A binder for this site has to deal with two kinds of surface at once. One is a sheet crowded with glutamates, flanked by loops that carry more acids. The other is a short helix at the chain's end, where leucine and valine offer a greasy foothold. The acids call for positive charge, the helix calls for nonpolar bulk, and a side chain suited to one may be wasted on the other.

The target was the PepSY domain-containing protein from Oceanococcus atlanticus. Whether a swap strengthened, weakened or maintained binding was judged by computation, and the structures were likewise modelled, not measured.

Target sequence: MAAALITAGILPTTSQASPQALRDTLNALNQYDVTHIEELEINRRGHIEIEGFDSNGAERKLSFDRQGSVLRDHSGDADEDREESIDIATAQRVVNWLEQQGHRDIDQISADDGLIEIEMRDENGREVEMALDPATLEVVEMESNGDLREVLR

Starting binder, a three-helix minibinder and the first template: DVIAEIEELLDILDELLAAGRLPLFAYRFFRAPLRAKLRYKRLRRRFRRQGASRGLKRAARRRYGRAKRFFRAHYARVLRRYRRAKRQ

Backbone model:
């Protein structure tokens, strides 16, 4: 048995966002009148950044720290391109699906051209992208920077 | 850092072209979506920092999306042609 040493040390900063952290953030968005998401991104500090729209179609930009506290909350004007967004329920389904597939290092979820775009990291830390059908969550497209590097060898 | 990964891939493409190891059609094909993504990611980084034009970021994202779908639609054909051209 390794000694159970409780040291009041500095914990390493993590840049990953777990499906649970994403789910907790999505569950909180109704408090901020965010009804649709155009883009969700996790930065290297583990902050979750949301671009989306409120119930009136006005732009919303929020940032949450790793503990779920709001760092930024900005409201903008109504946006003509709000049709390229997904509602919160769909975003929640996507996060649940990513967890079921075993994906854990998610960098970005966005709505684009009628699809849900997901960026994440593979086991070697290389970017992987996939596109999902928003109705079925079937993977329509997948690209890997690691695969491209191998093709070019 | 996604931007750094994209920049490295673009450098690899340039080096392979200069060395004669990558035909021009393949170079243009592989390069187009990477450049579109790079422009989008650089604008997104600037937008986040400055709160600047959302319209420019969106246009770049849409352009990247179109480049990406074109790339996927033709990938198998171009890859076969590239592999044939690579034989010595």
């Amino acid at each position: 048995m390794a000694a159970a040493l409780i040291t009041a040390g500095i914990l390493p900063t993590t840049s990953q966002a777990s499906p649970q952290a994403l789910r907790d953030t999505l569950n909180a968005l109704n408090q901020y009148d965010v009804t649709h998401i155009e883009e969700l991104e996790i930065n290297r500090r583990g902050h979750i950044e949301i671009e989306g729209f409120d119930s009136n179609g006005a732009e919303r930009k929020l940032s949450f720290d790793r503990q779920g506290s709001v760092l930024r909350d900005h409201s903008g004007d109504a946006d003509e391109d709000r049709e390229e967004s997904i509602d919160i329920a769909t975003a929640q389904r996507v996060v649940n699906w990513l967890e079921q597939q075993g994906h854990r290092d998610i960098d970005q979820i966005s709505a684009d051209d009628g699809l849900i775009e997901i960026e994440m990291r593979d086991e070697n830390g290389r970017e992987v992208e996939m596109a999902l059908d928003p109705a079925t969550l079937e993977v329509v497209e997948m690209e890997s920077n690691g695969d491209l590097r191998e093709v070019l060898r | 850092d996604v931007i750094a990964e994209i920049e490295e891939l673009l450098d690899i493409l340039d080096e392979l072209l200069a060395a004669g190891r990558l035909p021009l059609f393949a170079y243009r094909f592989f390069r187009a979506p990477l450049r579109a993504k790079l422009r989008y990611k650089r604008l997104r980084r600037r937008f986040r920092r400055q709160g600047a034009s959302r319209g420019l970021k969106r246009a770049a994202r849409r352009r990247y999306g179109r480049a990406k779908r074109f790339f996927r639609a033709h990938y198998a054909r171009v890859l076969r042609r590239y592999r044939r051209a690579k034989r010595q």

In the starting model, the binder's helix 1 set L9, L13 and L16 against the target's closing helix (N145 to L152). Helices 2 and 3 lined up lysines and arginines, among them K37, K41, R54 and R72, opposite the target's acids.

## Mutant 1: Y82→L

Y82 sits late in the binder's helix 3, where its ring lay against the target's V151. The Y82→L mutant was predicted to bind the target far worse than the template, which therefore stayed as it was. In the model the binder shifted its pose, and L82 kept no lasting contact with the target. Leucine is nonpolar too, so the loss probably reflects the missing size and aromatic ring.

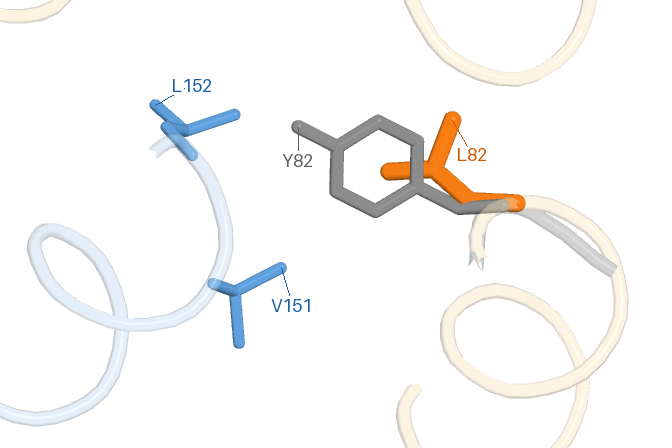
Close-up of Y82→L, with the old side chain in gray, the new one in orange and the target's V151 and L152 in blue. Here and below, any dashes link polar atoms that lie close in one sampled model; the text goes by what most predictions agree on, which may be fewer bonds.

## Mutant 2: R21→Q

R21 lies in a loop of the binder and made no steady contact with the target. With R21→Q in place, the binder was expected to bind the target worse, so the swap was dropped. Q21 touched nothing either. Elsewhere, the binder's R44 lost its salt bridge to E39 and R62 lost its own to D81, while K41 gained one to E127. These mixed changes do not explain the result.

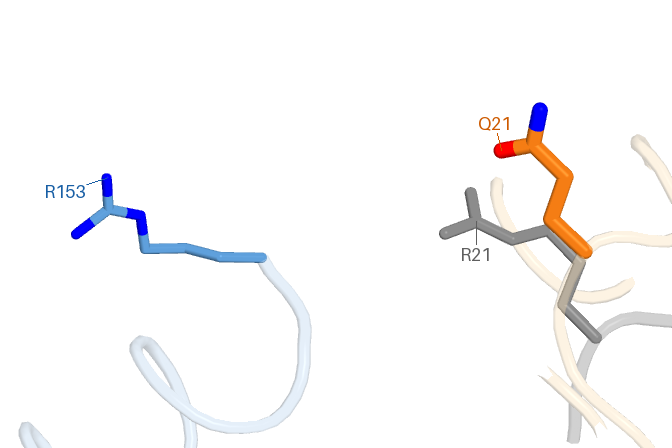
Close-up of R21→Q, with the target's R153 drawn.

## Mutant 3: R54→P and R58→A

Both arginines belong to the binder's helix 3 and faced acids. R54 formed salt bridges with the target's E38, E51, E59 and D79, and R58 with E38, D79 and D81. The template was predicted to remain the better binder of the target, and neither swap was kept. P54 and A58 made no steady contact, and the nearby R62 also let go of D81. The likely reason is the loss of positive charge from an acidic patch, though the pair cannot be separated.

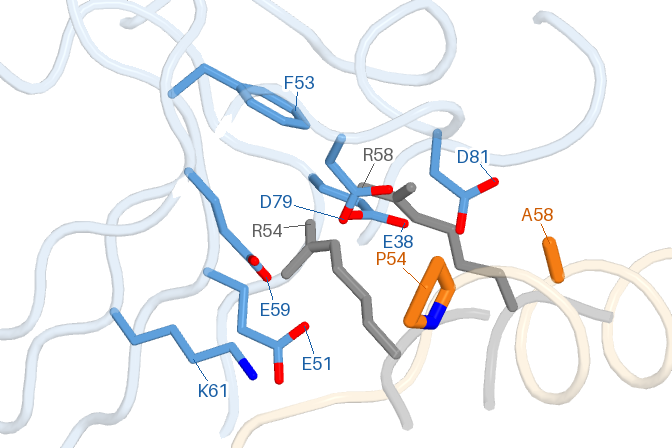
Close-up of R54→P and R58→A, with target residues including E38, E51, E59, D79 and D81 drawn.

## Mutant 4: R72→E

R72, in the binder's helix 3, packed against the target's E141 and E143 and formed salt bridges with both. The R72→E mutant was predicted to bind the target far worse, and the template was retained. E72 now sat close to E143, a glutamate facing a glutamate. Repulsion in place of attraction is the probable cause.

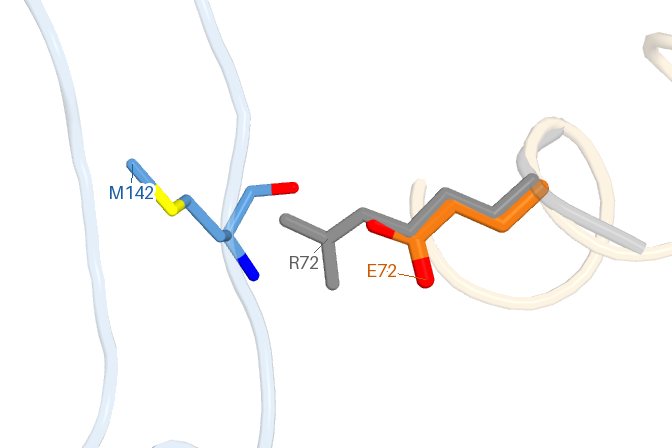
Close-up of R72→E, the old binder laid onto the new pose, with the target's M142 drawn.

## Mutant 5: I12→Y and R58→K

I12, in the binder's helix 1, only grazed the target's R149 and L152. R58 was again the arginine bridging to E38, D79 and D81. With both swaps made, the binder was predicted to bind the target better, and both were carried into the template. Y12 packed against R149, while K58 bridged to E38 and E84. The whole pose also moved: the binder's L13 reached L148 and K41 gained E127, but E8 lost its salt bridge to R149. The larger aromatic surface at position 12 may have helped, but this mutant alone could not show which swap mattered.

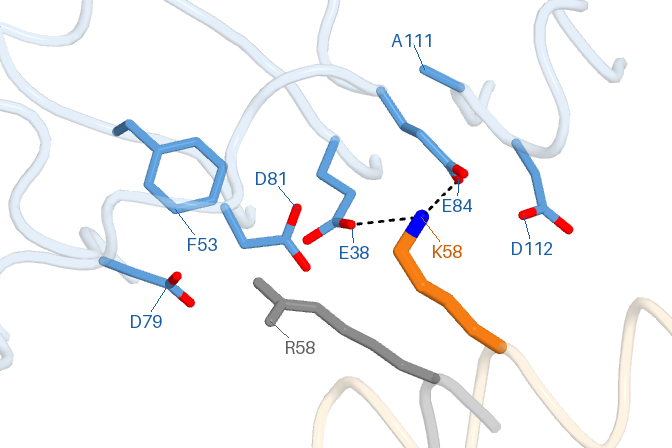
Close-up of R58→K, with target residues including E38, D79, D81 and E84 drawn.

## Mutant 6: P33→K

P33, in the binder's helix 2, had no steady contact with the target. If P33→K was made, the template was expected to be outperformed as a binder of the target, so K33 was adopted. The new lysine formed a salt bridge with E143, and the neighboring L34 came to rest on L148. A positive charge placed opposite a glutamate is the simplest explanation, although L13 and L22 each gave up a contact on the target's helix.

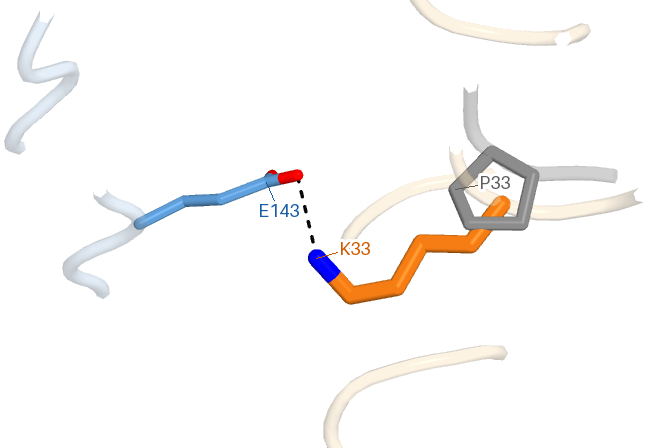
Close-up of P33→K, with the target's E143 drawn.

## Mutant 7: L9→A

L9, in the binder's helix 1, packed against the target's N145, L148 and R149. The L9→A mutant was predicted to bind the target worse, and L9 was kept. A9 made only slight contact with L148. The binder's E5 also lost its hydrogen bonds to N145 and to the backbone of E127. Alanine was probably too small to fill the space leucine had occupied.

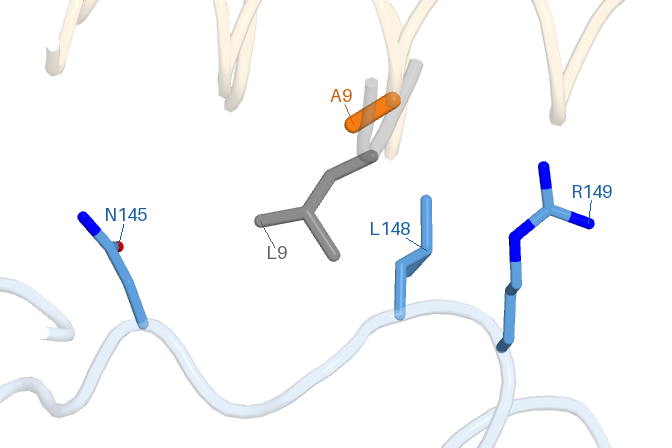
Close-up of L9→A, with the target's N145, L148 and R149 drawn.

## Mutant 8: K58→R

This swap returned position 58 to its starting residue while Y12 and K33 stayed. K58 now held a salt bridge with the target's D81. With K58→R made, the binder was predicted to bind the target about equally well, and the template kept its lysine. R58 bridged to E38 and E80 instead. Either positive side chain seemed to serve among these acids, which hints that I12→Y brought most of the earlier gain credited to the pair.

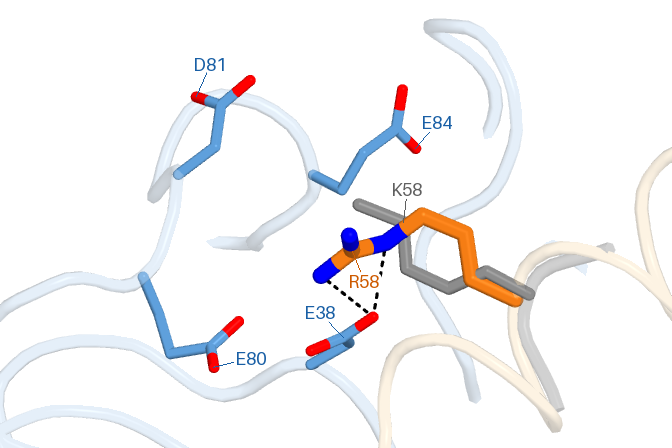
Close-up of K58→R, with the target's E38, E80, D81 and E84 drawn.

## Mutant 9: L34→N and R62→I

L34, in the binder's helix 2, packed on the target's L148. R62, in helix 3, formed a salt bridge with E84. The template was predicted to be by far the better binder of the target, so both swaps were rejected. Neither N34 nor I62 kept a steady contact, the pose shifted, and E5 lost its salt bridge to R121. Each swap probably mismatched its surroundings, polar where the target was greasy and greasy where it was acidic, but their shares are unknown.

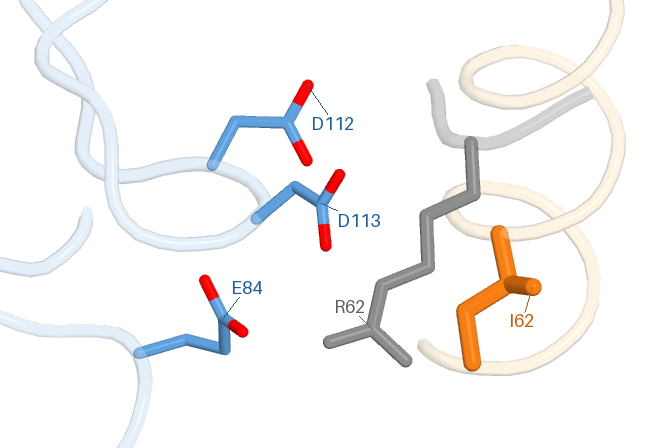
Close-up of R62→I, with the target's E84, D112 and D113 drawn.

## Mutant 10: K86→S

K86, near the end of the binder's helix 3, used its side chain to hydrogen-bond to the backbone of the target's R153. The K86→S mutant was predicted to bind the target about as well as the template, which was left unchanged. S86 made no steady contact, so that hydrogen bond probably contributed little.

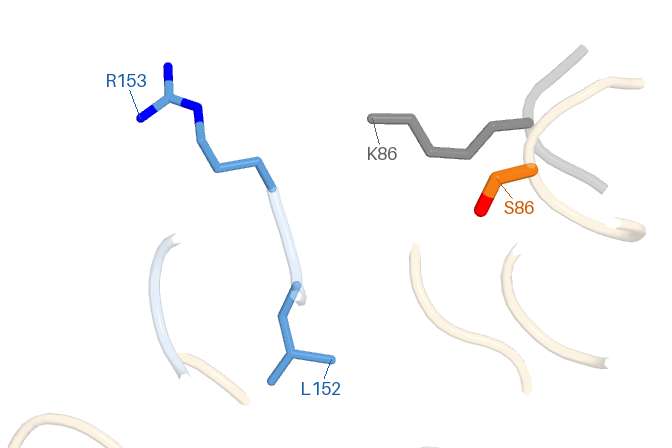
Close-up of K86→S, with the target's L152 and R153 drawn.

## Mutant 11: V2→E and R44→K

V2, at the start of the binder's helix 1, packed on the target's E127. R44, in helix 2, bridged to E39 and E41 and hydrogen-bonded to Q108. With both swaps made, the binder was expected to bind the target worse, and neither was kept. E2 gained a salt bridge to R121 but lay close to E119 and E127. K44 held on to Q108 and exchanged its old acids for E119. The new negative charge beside glutamates is a plausible culprit, though the pair was not separated here.

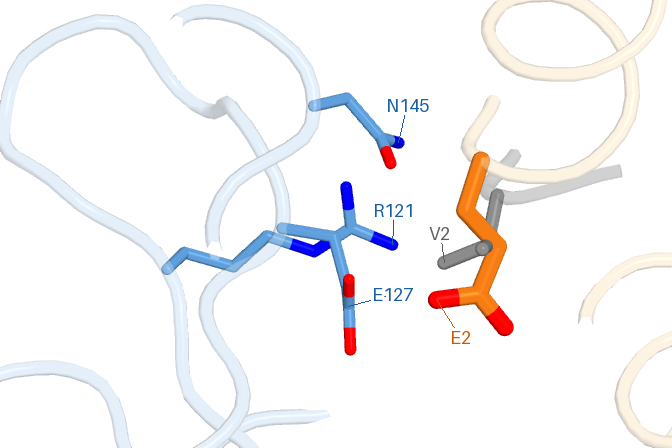
Close-up of V2→E, with the target's R121, E127 and N145 drawn.

## Mutant 12: K33→F

K33 was the lysine adopted earlier, in a salt bridge with the target's E143. If K33→F went ahead, the template was predicted to be outperformed as a binder of the target, so F33 replaced it. The ring packed against E143, and the binder's Y12 and L13 both settled on L152. Broad aromatic contact may have been worth more here than the charge it displaced.

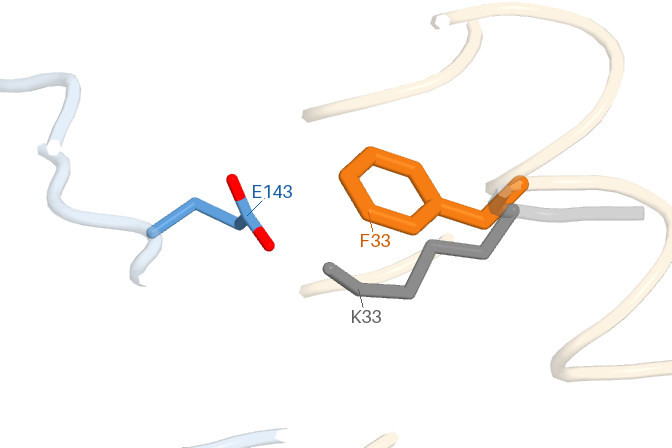
Close-up of K33→F, with the target's E143 drawn.

## Mutant 13: L24→Q

L24, in the binder's helix 2, had no steady contact with the target. The L24→Q mutant was predicted to bind the target about the same, and L24 stayed. Q24 made no contact either, which fits a position away from the interface.

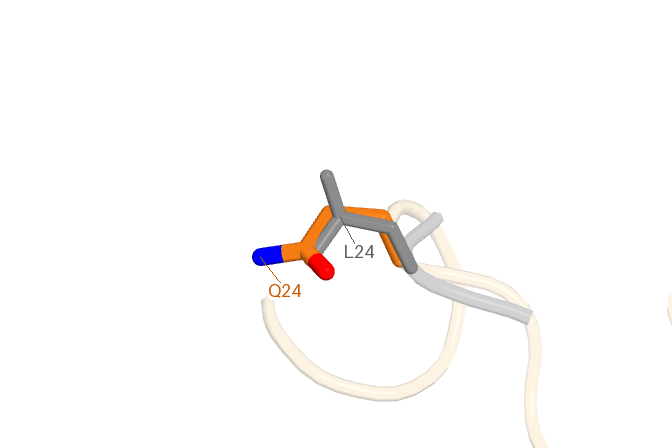
Close-up of L24→Q, with no target residue near enough to be drawn.

## Mutant 14: Y12→W and R72→W

Y12 packed on the target's R149 and L152, and R72 on E141. With both positions changed to tryptophan, the binder was expected to bind the target worse, and the template kept Y12 and R72. W12 touched R149, L152 and R153, while W72 lay on E141, M142 and E143. Contact had broadened at both sites, so it does not explain the drop. The positive charge lost at position 72 is one possible reason.

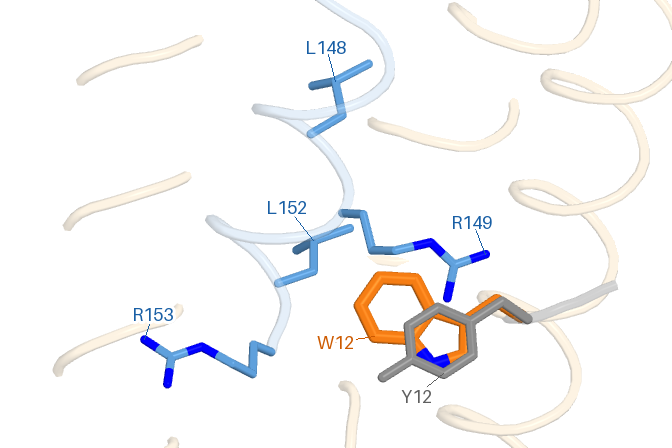
Close-up of Y12→W, with the target's L148, R149, L152 and R153 drawn.

## Mutant 15: R44→Q

R44 bridged to the target's E39 and E41 and hydrogen-bonded to Q108. With R44→Q made, the template was predicted to be matched as a binder of the target, and R44 was retained. Q44 hydrogen-bonded to Q108 and E119, while the binder's K57 picked up a salt bridge to E39. Those polar contacts may have made up for the lost charge.

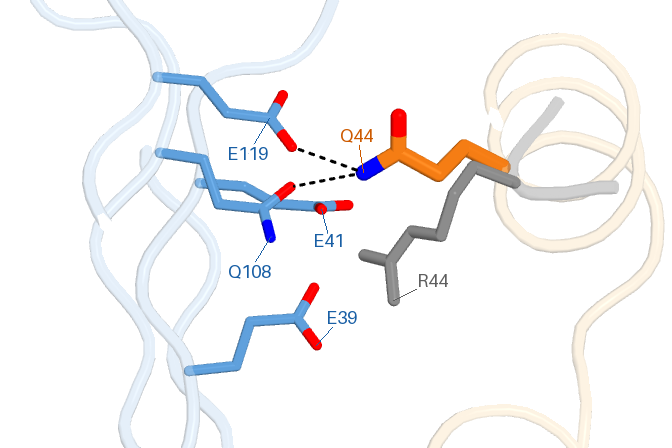
Close-up of R44→Q, with the target's E39, E41, Q108 and E119 drawn.

## The final design

The best design was the template carrying I12→Y, R58→K and P33→F, the last reached by way of lysine. It was predicted to bind the target far better than the starting binder.

Final binder: DVIAEIEELLDYLDELLAAGRLPLFAYRFFRAFLRAKLRYKRLRRRFRRQGASRGLKKAARRRYGRAKRFFRAHYARVLRRYRRAKRQ

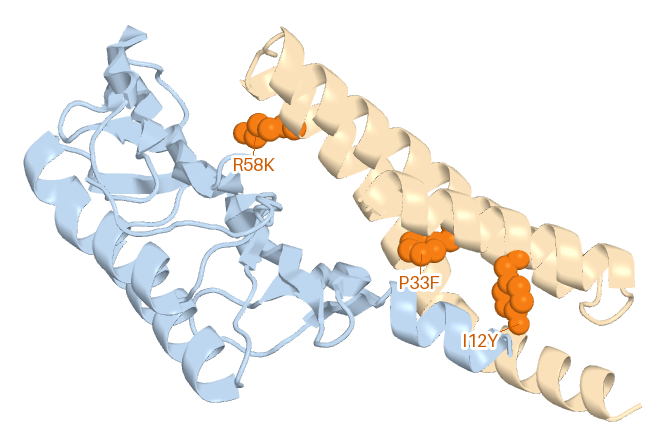
The whole final complex, with the target in pale blue, the binder in pale orange and the side chains that differ from the start as orange spheres.

## What this target wants from a binder

Against the target's closing helix, the predictions favor nonpolar bulk: leucine at position 9, where alanine fell short, and tyrosine at 82, where leucine failed badly. Tyrosine also looks favorable at 12, although it arrived with another swap. L34 probably belongs in this group, but it was tested only alongside R62.

Against the acids, they favor positive charge at 72 and 58. Lysine and arginine were interchangeable at 58, while glutamate at 72 was heavily penalized. Charge is not a universal answer, however: phenylalanine beat lysine at 33, and glutamine did as well as arginine at 44. Positions 24 and 86 appear tolerant. R21 is best left alone, for reasons the model does not reveal.

What to avoid is acid facing the glutamate-rich strands, clearest at 72 and suspected at 2, and small or polar side chains where the target's helix offers leucine.